The target is a DUF4258 domain-containing protein from Lentzea.

Its sequence: MDHLHRIEYRRRKPSGALDLELVEEVVDHGWYIRKGEEWRRHYTLECAHDFLSRTETKAGTFAVSVWRDGVRVCTVAMEWSPTKG

The starting nanobody binder, numbered sequentially along its chain: EVQLVESGGGLVQAGESLRLSCAASGSISRFFAAGWYRQPPGKQREGVAAIFQLGWKNYAESVKGRFAISKANAKNTVYLQMNSLRPEDTAVYYCKVELQGVEYWGQGTQVTVSS

The predicted pose of the binder on its target:
Amino acid sequence: MDHLHRIEYRRRKPSGALDLELVEEVVDHGWYIRKGEEWRRHYTLECAHDFLSRTETKAGTFAVSVWRDGVRVCTVAMEWSPTKG
Amino acid sequence: EVQLVESGGGLVQAGESLRLSCAASGSISRFFAAGWYRQPPGKQREGVAAIFQLGWKNYAESVKGRFAISKANAKNTVYLQMNSLRPEDTAVYYCKVELQGVEYWGQGTQVTVSS
Repeated sequence: MDHLHRIEYRRRKPSGALDLELVEEVVDHGWYIRKGEEWRRHYTLECAHDFLSRTETKAGTFAVSVWRDGVRVCTVAMEWSPTKG
Repeated sequence: EVQLVESGGGLVQAGESLRLSCAASGSISRFFAAGWYRQPPGKQREGVAAIFQLGWKNYAESVKGRFAISKANAKNTVYLQMNSLRPEDTAVYYCKVELQGVEYWGQGTQVTVSS
């Protein structure tokens, strides 16, 4: 069963503020399995790596949040660098 | 367009092992995810194992500790090592990959485990 994911990317500014910079809407084709928080974090990081790489986003610190069918299921903090494939 | 060719299925006895292979026509390092699904006789298709671009893996509870997914980027191939096979593992096994939001499926390979 396909599910809609909305993924919001907030860049951390030097002030500490989190500014919404990017939004992605993707269909989950059965890869996301409702498991413990460890898998939710891993899934979110995989999505972020794929999207930030494709959009050629500059390095920085992000808070990445995933909504599944309108319900927030995960938020993770990550460091992004465009040369990490 | 991604083409997938599965191999390694067959008939085995309970307790034996099989290794499935899924050769892809493109670079598997670019796939968001690759994995294996199975459809047992008369049942719905179910996820078995997945491996993601950063190397994280996910398994169905029924196969944890017995099955292992891996990939060889140099060979553009995804593997499923299936150990300690049971009759209930009998199914058609399908490879699936996702690239840029599009899923691609193999044609399936039969695995039959006799008691």

Every structure and every effect on binding described here is a computed prediction, not a laboratory measurement.

## Variant 1

We begin with two substitutions in the binder, phenylalanine 52 to tyrosine in CDR2 and lysine 96 to tyrosine in CDR3, and the variant ranks far lower than the start. Originally, Phe52 rests against the target's Trp31, Trp39 and Glu46, while Lys96 touches Trp31 and hydrogen-bonds to the target's His29 backbone. The variant cannot be placed reliably, so we cannot say which tyrosine is responsible.

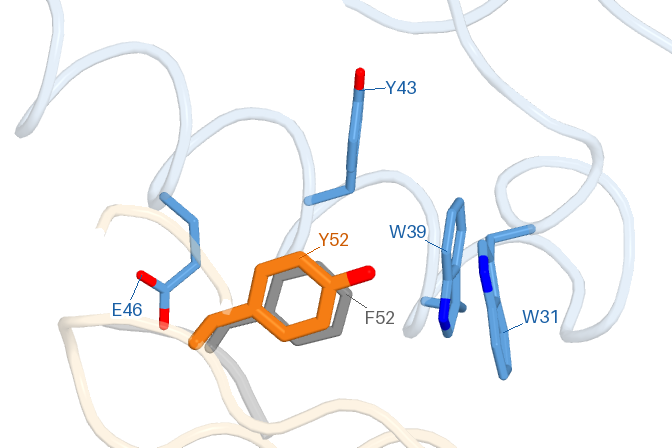
Phenylalanine 52 to tyrosine, with the old side chain gray, the new one orange, and target Trp31, Trp39, Tyr43 and Glu46 blue. Dashes in these pictures mark polar contacts in a single prediction; some don't hold up in repeat predictions, and the text doesn't count them.

## Variant 2

Next come alanine 33 to glycine and glycine 35 to proline in CDR1, with tryptophan 56 to phenylalanine in CDR2. Together they are predicted to impair binding severely. Ala33 and, faintly, Gly35 touch target Trp31, and Trp56 covers target His42 and Glu46. No dependable complex emerges; proline may distort the backbone, or the smaller ring may cover too little.

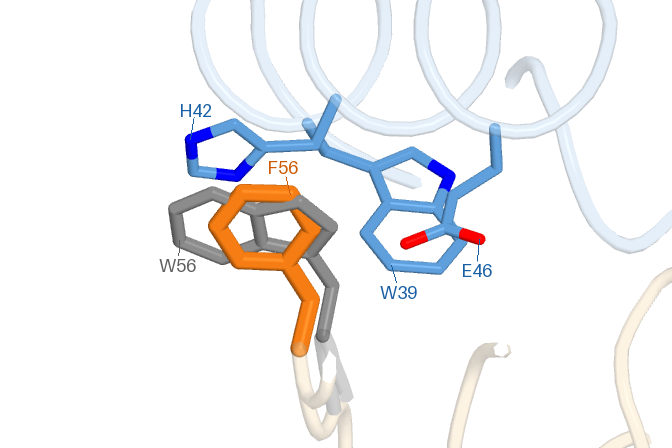
Tryptophan 56 to phenylalanine, beside target Trp39, His42 and Glu46.

## Variant 3

Changing phenylalanine 32 to isoleucine in CDR1, plus phenylalanine 52 to leucine and tyrosine 59 to leucine in CDR2, ranks far lower than the start. Phe32 normally nestles among target Trp31, Tyr43, Glu46, Cys47 and Asp50, whereas Tyr59 has no regular partner. The new binding mode is uncertain, but removing two flat rings from the interface plausibly costs packing.

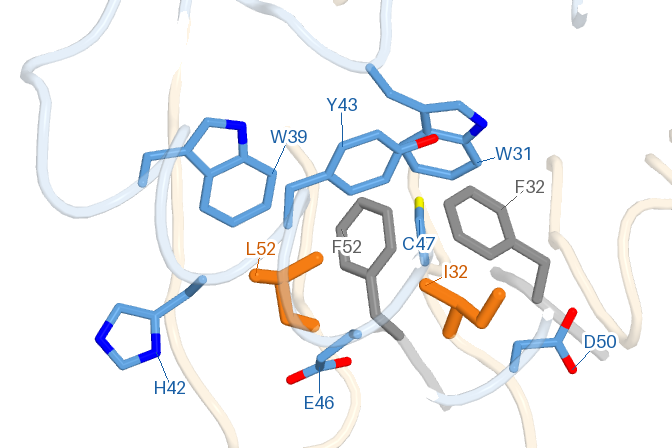
Phenylalanine 32 to isoleucine and phenylalanine 52 to leucine, near target Trp31, Tyr43 and Glu46.

## Variant 4

Now take one substitution per loop: arginine 30 to serine, tyrosine 59 to arginine and glycine 101 to arginine. This ranks higher and becomes the running best. In CDR3, Gly101 offered a backbone hydrogen bond to target His29; Arg101 instead forms a salt bridge with target Glu24 and lies against Val26, despite the target's positive Arg54 nearby. Positions 30 and 59 make no lasting contact before or after, so Arg101 is the likeliest contributor, though it is not tested alone.

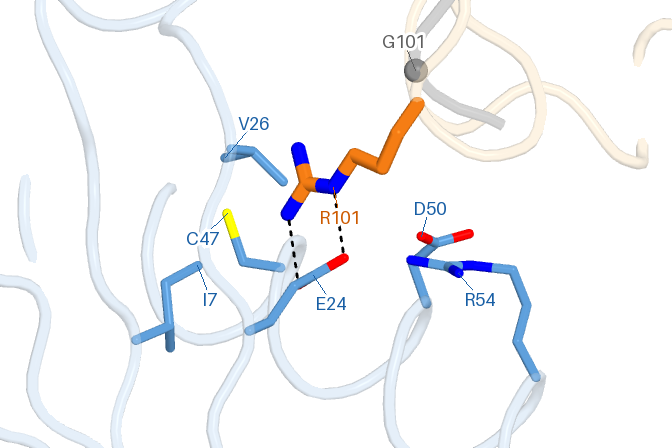
Glycine 101 to arginine, among target Glu24, Val26 and Arg54.

## Variant 5

On that background, alanine 34 to isoleucine in CDR1 and leucine 54 to asparagine in CDR2 are predicted to impair binding greatly. Ala34 only grazes target Trp31, but Leu54 leans on the target helix at Glu46 and His49. A short polar side chain may suit that spot poorly, although the variant's placement is too doubtful to tell.

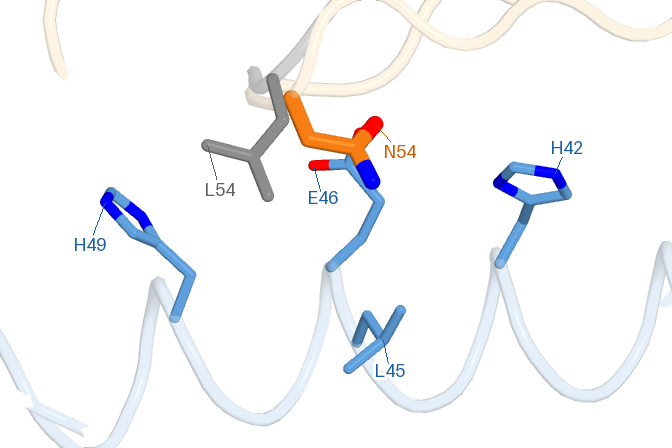
Leucine 54 to asparagine, overlaid on the earlier pose, near target Leu45, Glu46 and His49.

## Variant 6

With alanine 50 to threonine and phenylalanine 52 to tyrosine, both in CDR2, the design ranks far lower. Both positions let go of target Trp31, and the tyrosine lies against target Tyr43 and Glu46. Hydrogen bonds from binder Tyr37, Lys96 and Glu98 to the target's His29–Trp31 stretch also vanish, suggesting that the added bulk or polarity unseats this loop.

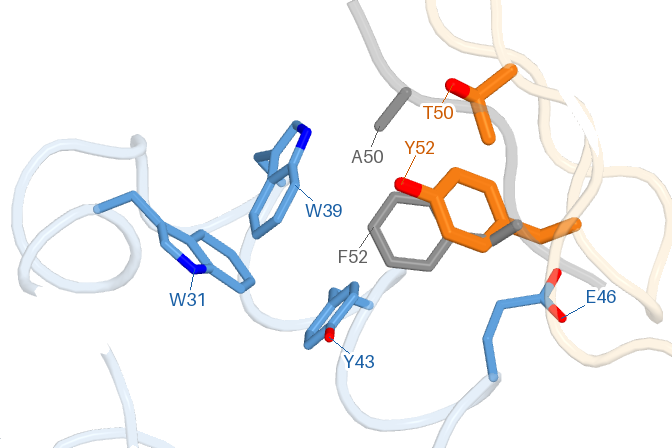
Alanine 50 to threonine and phenylalanine 52 to tyrosine, with target Trp31, Tyr43 and Glu46.

## Variant 7

Here we have leucine 54 to arginine and lysine 96 to arginine, and the pair ranks lower. The first arginine keeps leucine's contacts with target Glu46 and His49, and the second keeps lysine's while adding packing against target His29. Binder Phe52 also gains target Tyr43. These contacts do not explain the drop.

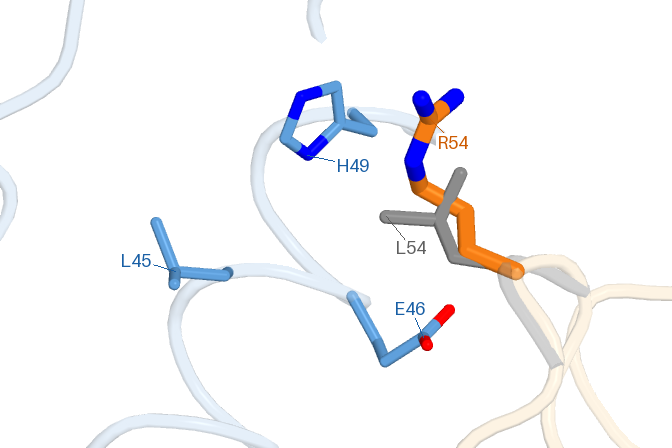
Leucine 54 to arginine, beside target Leu45, Glu46 and His49.

## Variant 8

Alanine 33 to valine in CDR1 and glutamine 53 to lysine in CDR2 are predicted to improve binding, and both join the running best. Lys53 retains the backbone hydrogen bond to target Glu46 and adds a salt bridge to Asp50, a natural match for this acidic helix face. Target Trp31 loses binder positions 33 and 52 but gains framework Tyr37, while Tyr37 and Lys96 give up their hydrogen bonds to the target backbone. The new charge pair may outweigh those losses, though valine's share is unknown.

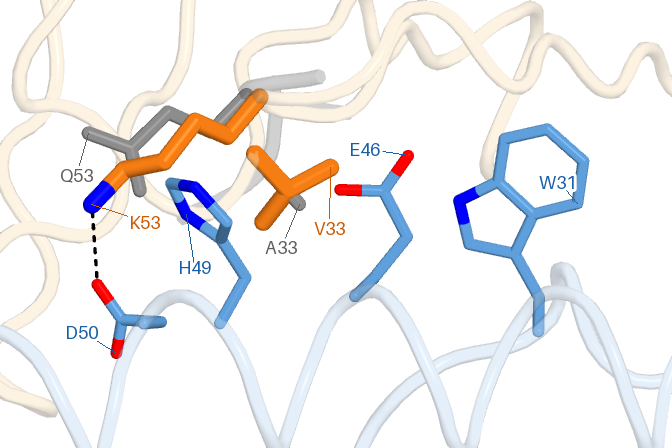
Glutamine 53 to lysine and alanine 33 to valine, with target Trp31, Glu46 and Asp50.

## Variant 9

What about serine 30 to glutamate and phenylalanine 32 to tyrosine in CDR1, with asparagine 58 to tyrosine in CDR2? The variant ranks far lower. Position 32 keeps its neighbours, while position 58 trades hydrogen bonds with target Tyr32 and Arg34 for one to the Trp31 backbone and new packing. Ser30 sat at the edge of target Asp50, so the glutamate, which finds no partner, may be repelled.

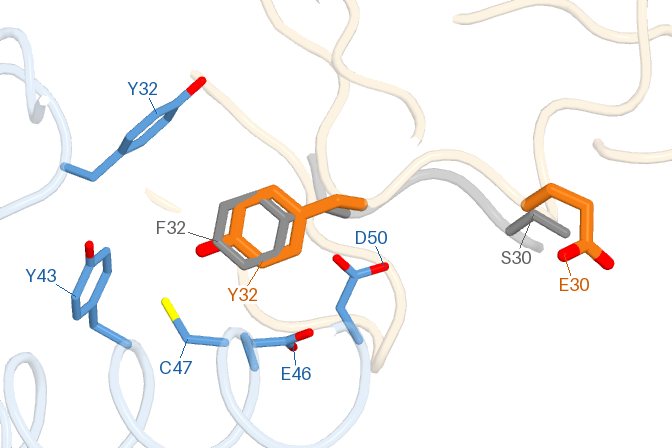
Phenylalanine 32 to tyrosine and serine 30 to glutamate, near target Glu46, Cys47 and Asp50.

## Variant 10

Phenylalanine 32 to leucine with arginine 101 to lysine is predicted to impair binding sharply. Leucine meets the same target residues, Glu46, Cys47 and Asp50, with a smaller side chain. Lys101 stays on target Val26 but exchanges the Glu24 salt bridge for a hydrogen bond to the Glu25 backbone. Either change could account for the fall.

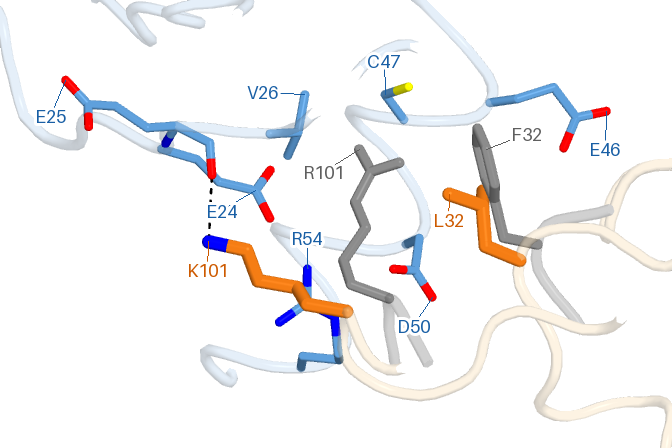
Phenylalanine 32 to leucine and arginine 101 to lysine, with target Glu24, Glu25, Val26 and Cys47.

## Variant 11

This variant combines glycine 55 to asparagine and lysine 57 to isoleucine in CDR2 with glutamate 103 to glutamine in CDR3. It ranks higher, and all three carry forward. Position 55 keeps its backbone hydrogen bond to target Glu46, position 57 still has no consistent partner, and position 103 still just brushes target His29. The gain has no evident source in these contacts.

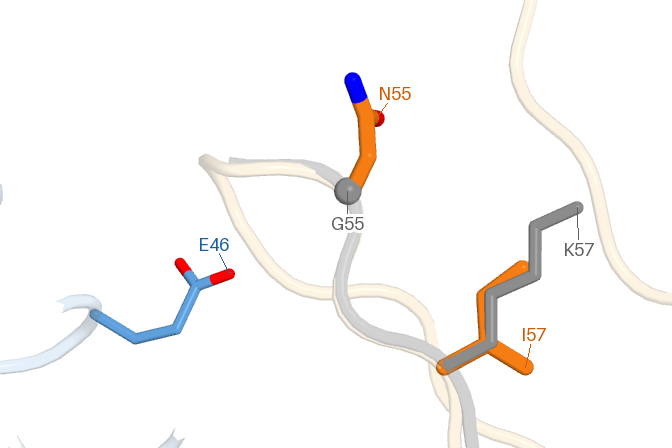
Glycine 55 to asparagine and lysine 57 to isoleucine, with target Glu46.

## Variant 12

Two charge-preserving substitutions in CDR2, lysine 53 to arginine and arginine 59 to lysine, rank lower than the new running best. Arg53 keeps the bridge to target Asp50 and adds a hydrogen bond to target Ser53. But Arg59 by now hydrogen-bonds to the backbone of target Arg34, and lysine does not. Framework salt bridges also go, from Glu61 to target Arg34 and from Lys64 to target Glu37, so the cost may lie on that side.

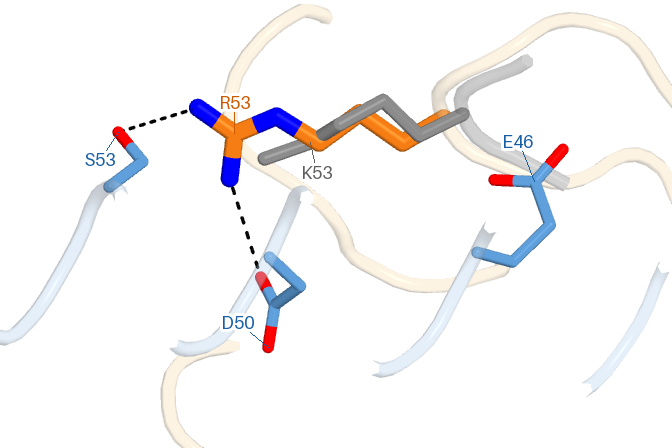
Lysine 53 to arginine, beside target Glu46, Asp50 and Ser53.

## Variant 13

Pair leucine 54 to isoleucine with arginine 101 to lysine, and the design ranks far lower. In the running best, Leu54 spans target Leu45, Glu46 and His49. Isoleucine branches closer to the backbone and lysine is shorter than arginine, so either may fit less well, but there is no trustworthy complex to check.

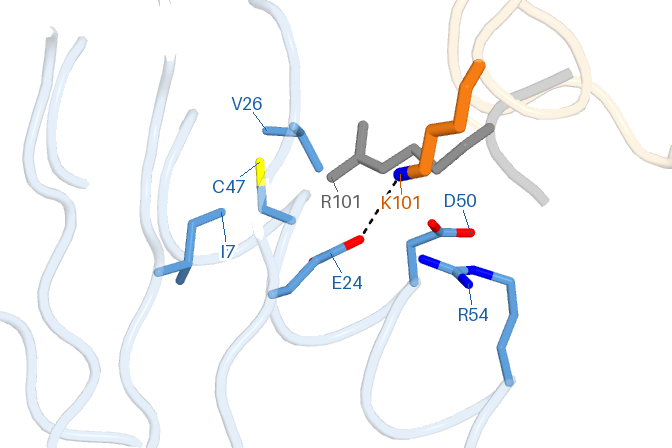
Arginine 101 to lysine, near target Glu24, Val26 and Arg54.

## Variant 14

Lysine 53 to histidine, again with arginine 101 to lysine, is predicted to impair binding heavily. The binder shifts, and His53 hydrogen-bonds to target Glu46 but forms no salt bridge with Asp50. Binder Tyr37 also loses its hydrogen bond to target Trp31. Lys101 keeps the bridge to target Glu24 this time, so that bridge alone is apparently not enough.

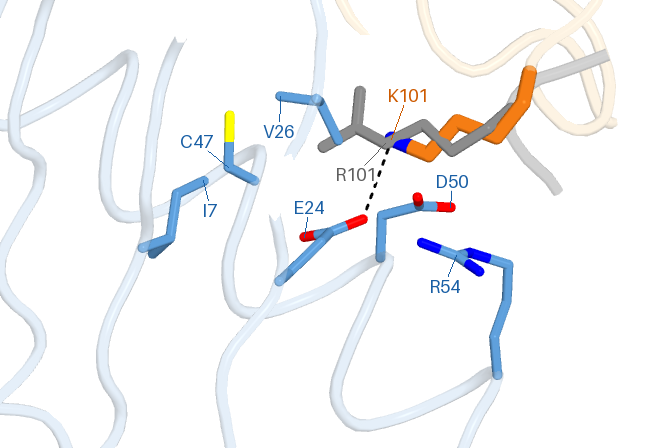
Arginine 101 to lysine, with target Glu24, Val26, Asp50 and Arg54.

## Variant 15

When phenylalanine 52 to arginine accompanies arginine 101 to lysine, the variant ranks far lower. Phe52 sits against target Tyr32 and Glu46, and a flexible charged chain may replace its ring poorly, even beside an acid. The binder's position is unresolved, and the two effects cannot be separated.

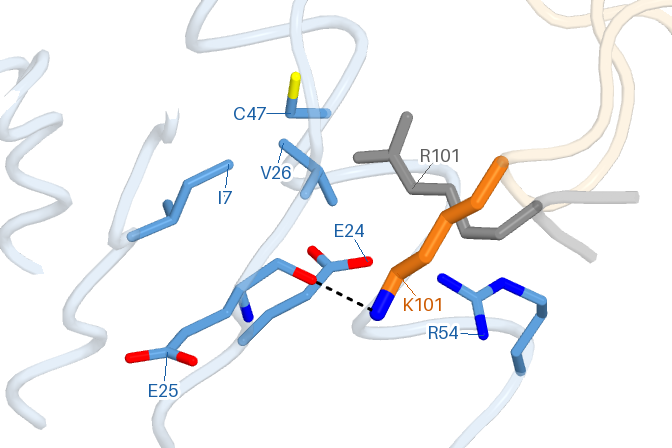
Arginine 101 to lysine, among target Glu24, Glu25, Val26 and Arg54.

## Variant 16

Within CDR2, asparagine 55 to glycine and asparagine 58 to aspartate are predicted to impair binding. Asn58 only skims the target, whereas Asp58 meets target Trp31 and Trp39 and pairs with Arg34. However, binder Glu61 loses its own bridge to that arginine, and Gly55 lacks the backbone bond to target Glu46. The new salt bridge may merely replace an existing one.

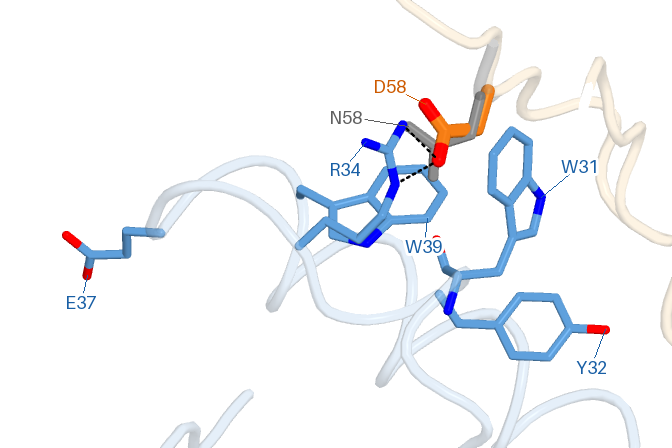
Asparagine 58 to aspartate, beside target Trp31, Arg34 and Trp39.

## Variant 17

In the same loop, asparagine 58 to tryptophan with arginine 59 to asparagine ranks far lower. The large ring reaches target Trp31, Arg34 and Trp39, but position 59 loses its bond to Arg34, and binder Tyr37 parts from Trp31. Binder Phe32 and Phe52 find new aromatic neighbours, which seemingly do not compensate.

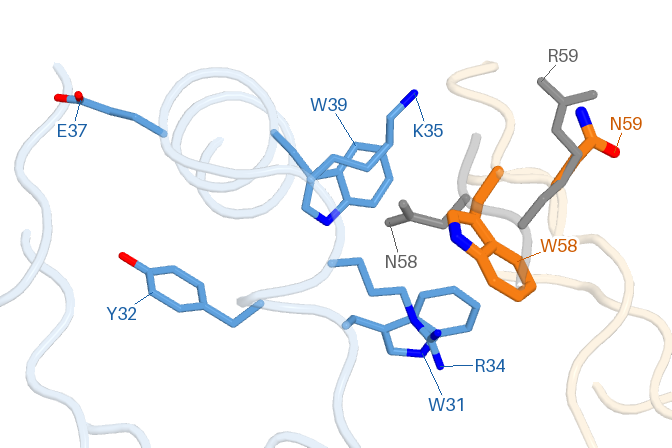
Asparagine 58 to tryptophan and arginine 59 to asparagine, near target Trp31, Arg34 and Trp39.

## Variant 18

Consider phenylalanine 32 to tyrosine, lysine 53 to phenylalanine and leucine 54 to isoleucine. They are predicted to impair binding severely. All three original residues grip the target helix around Glu46, and phenylalanine cannot supply lysine's salt bridge to target Asp50. That is one plausible cost, though no clear arrangement emerges to confirm it.

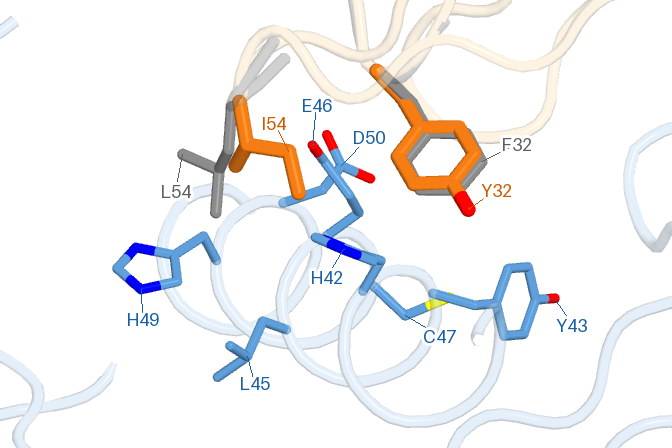
Phenylalanine 32 to tyrosine and leucine 54 to isoleucine, overlaid on the earlier pose, with target Glu46, His49 and Asp50.

## Variant 19

With alanine 50 to glutamate and leucine 54 to lysine in CDR2, the variant ranks lower. Ala50 tucks against target Trp31 and Tyr32; Glu50 hydrogen-bonds to Trp31, and Lys54 swaps leucine's helix packing for a salt bridge to target Glu46. The binder moves, Phe52 leaves its former partners, and positions 53 and 54 lose their backbone bonds to Glu46. The new polar contacts seem to cost more fit than they repay.

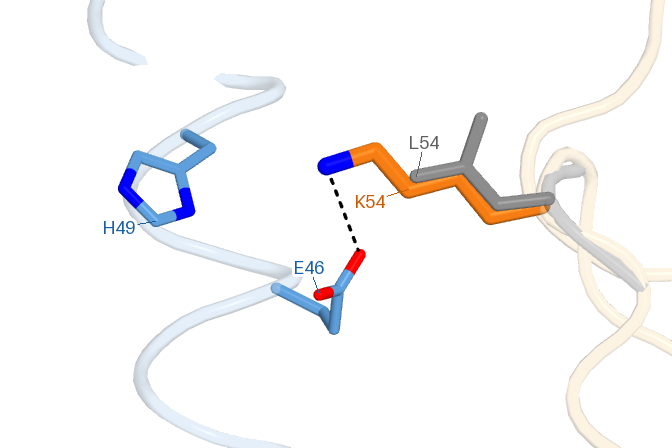
Leucine 54 to lysine, with the old binder overlaid on the new pose, beside target Glu46 and His49.

## What the target wants

The overall best is variant 11, which also carries the substitutions of variants 4 and 8 and ranks far higher than the start, with a confidently predicted interface.

Its sequence: EVQLVESGGGLVQAGESLRLSCAASGSISSFFVAGWYRQPPGKQREGVAAIFKLNWINRAESVKGRFAISKANAKNTVYLQMNSLRPEDTAVYYCKVELQRVQYWGQGTQVTVSS

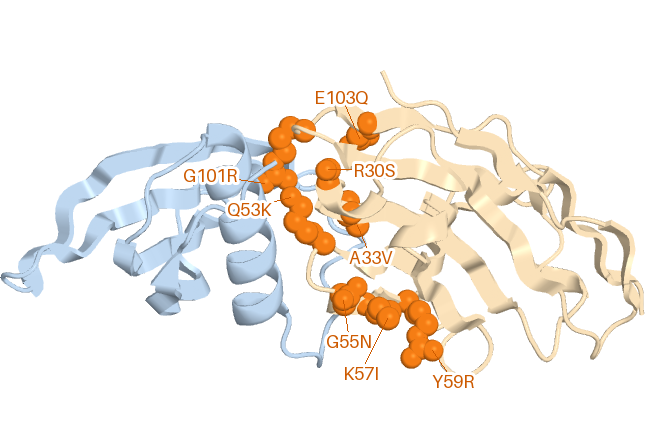
The final complex, with the target pale blue, the binder pale orange, and side chains that differ from the start as orange spheres.

The predictions favor a binder that covers the target helix with hydrophobic side chains, Phe32, Phe52, Leu54 and Trp56, while the backbone of positions 53 to 56 hydrogen-bonds to target Glu46. Alongside, the binder's small Val33 and Ala50 and aromatic Tyr37 accommodate target Trp31 and Tyr32. Around this core, they favor well-placed polar partners: Lys53 for target Asp50, Arg101 for target Glu24, Arg59 and Glu61 for target Arg34, and Lys64 for target Glu37.

They disfavor variants that replace binder Phe32, Phe52, Leu54 or Arg101, even conservatively, enlarge Ala50, put a ring at position 58, or remove the charge at position 53. Because every substitution comes with others, these preferences remain inferences. Across the series, new salt bridges fare best when the hold on the helix stays intact.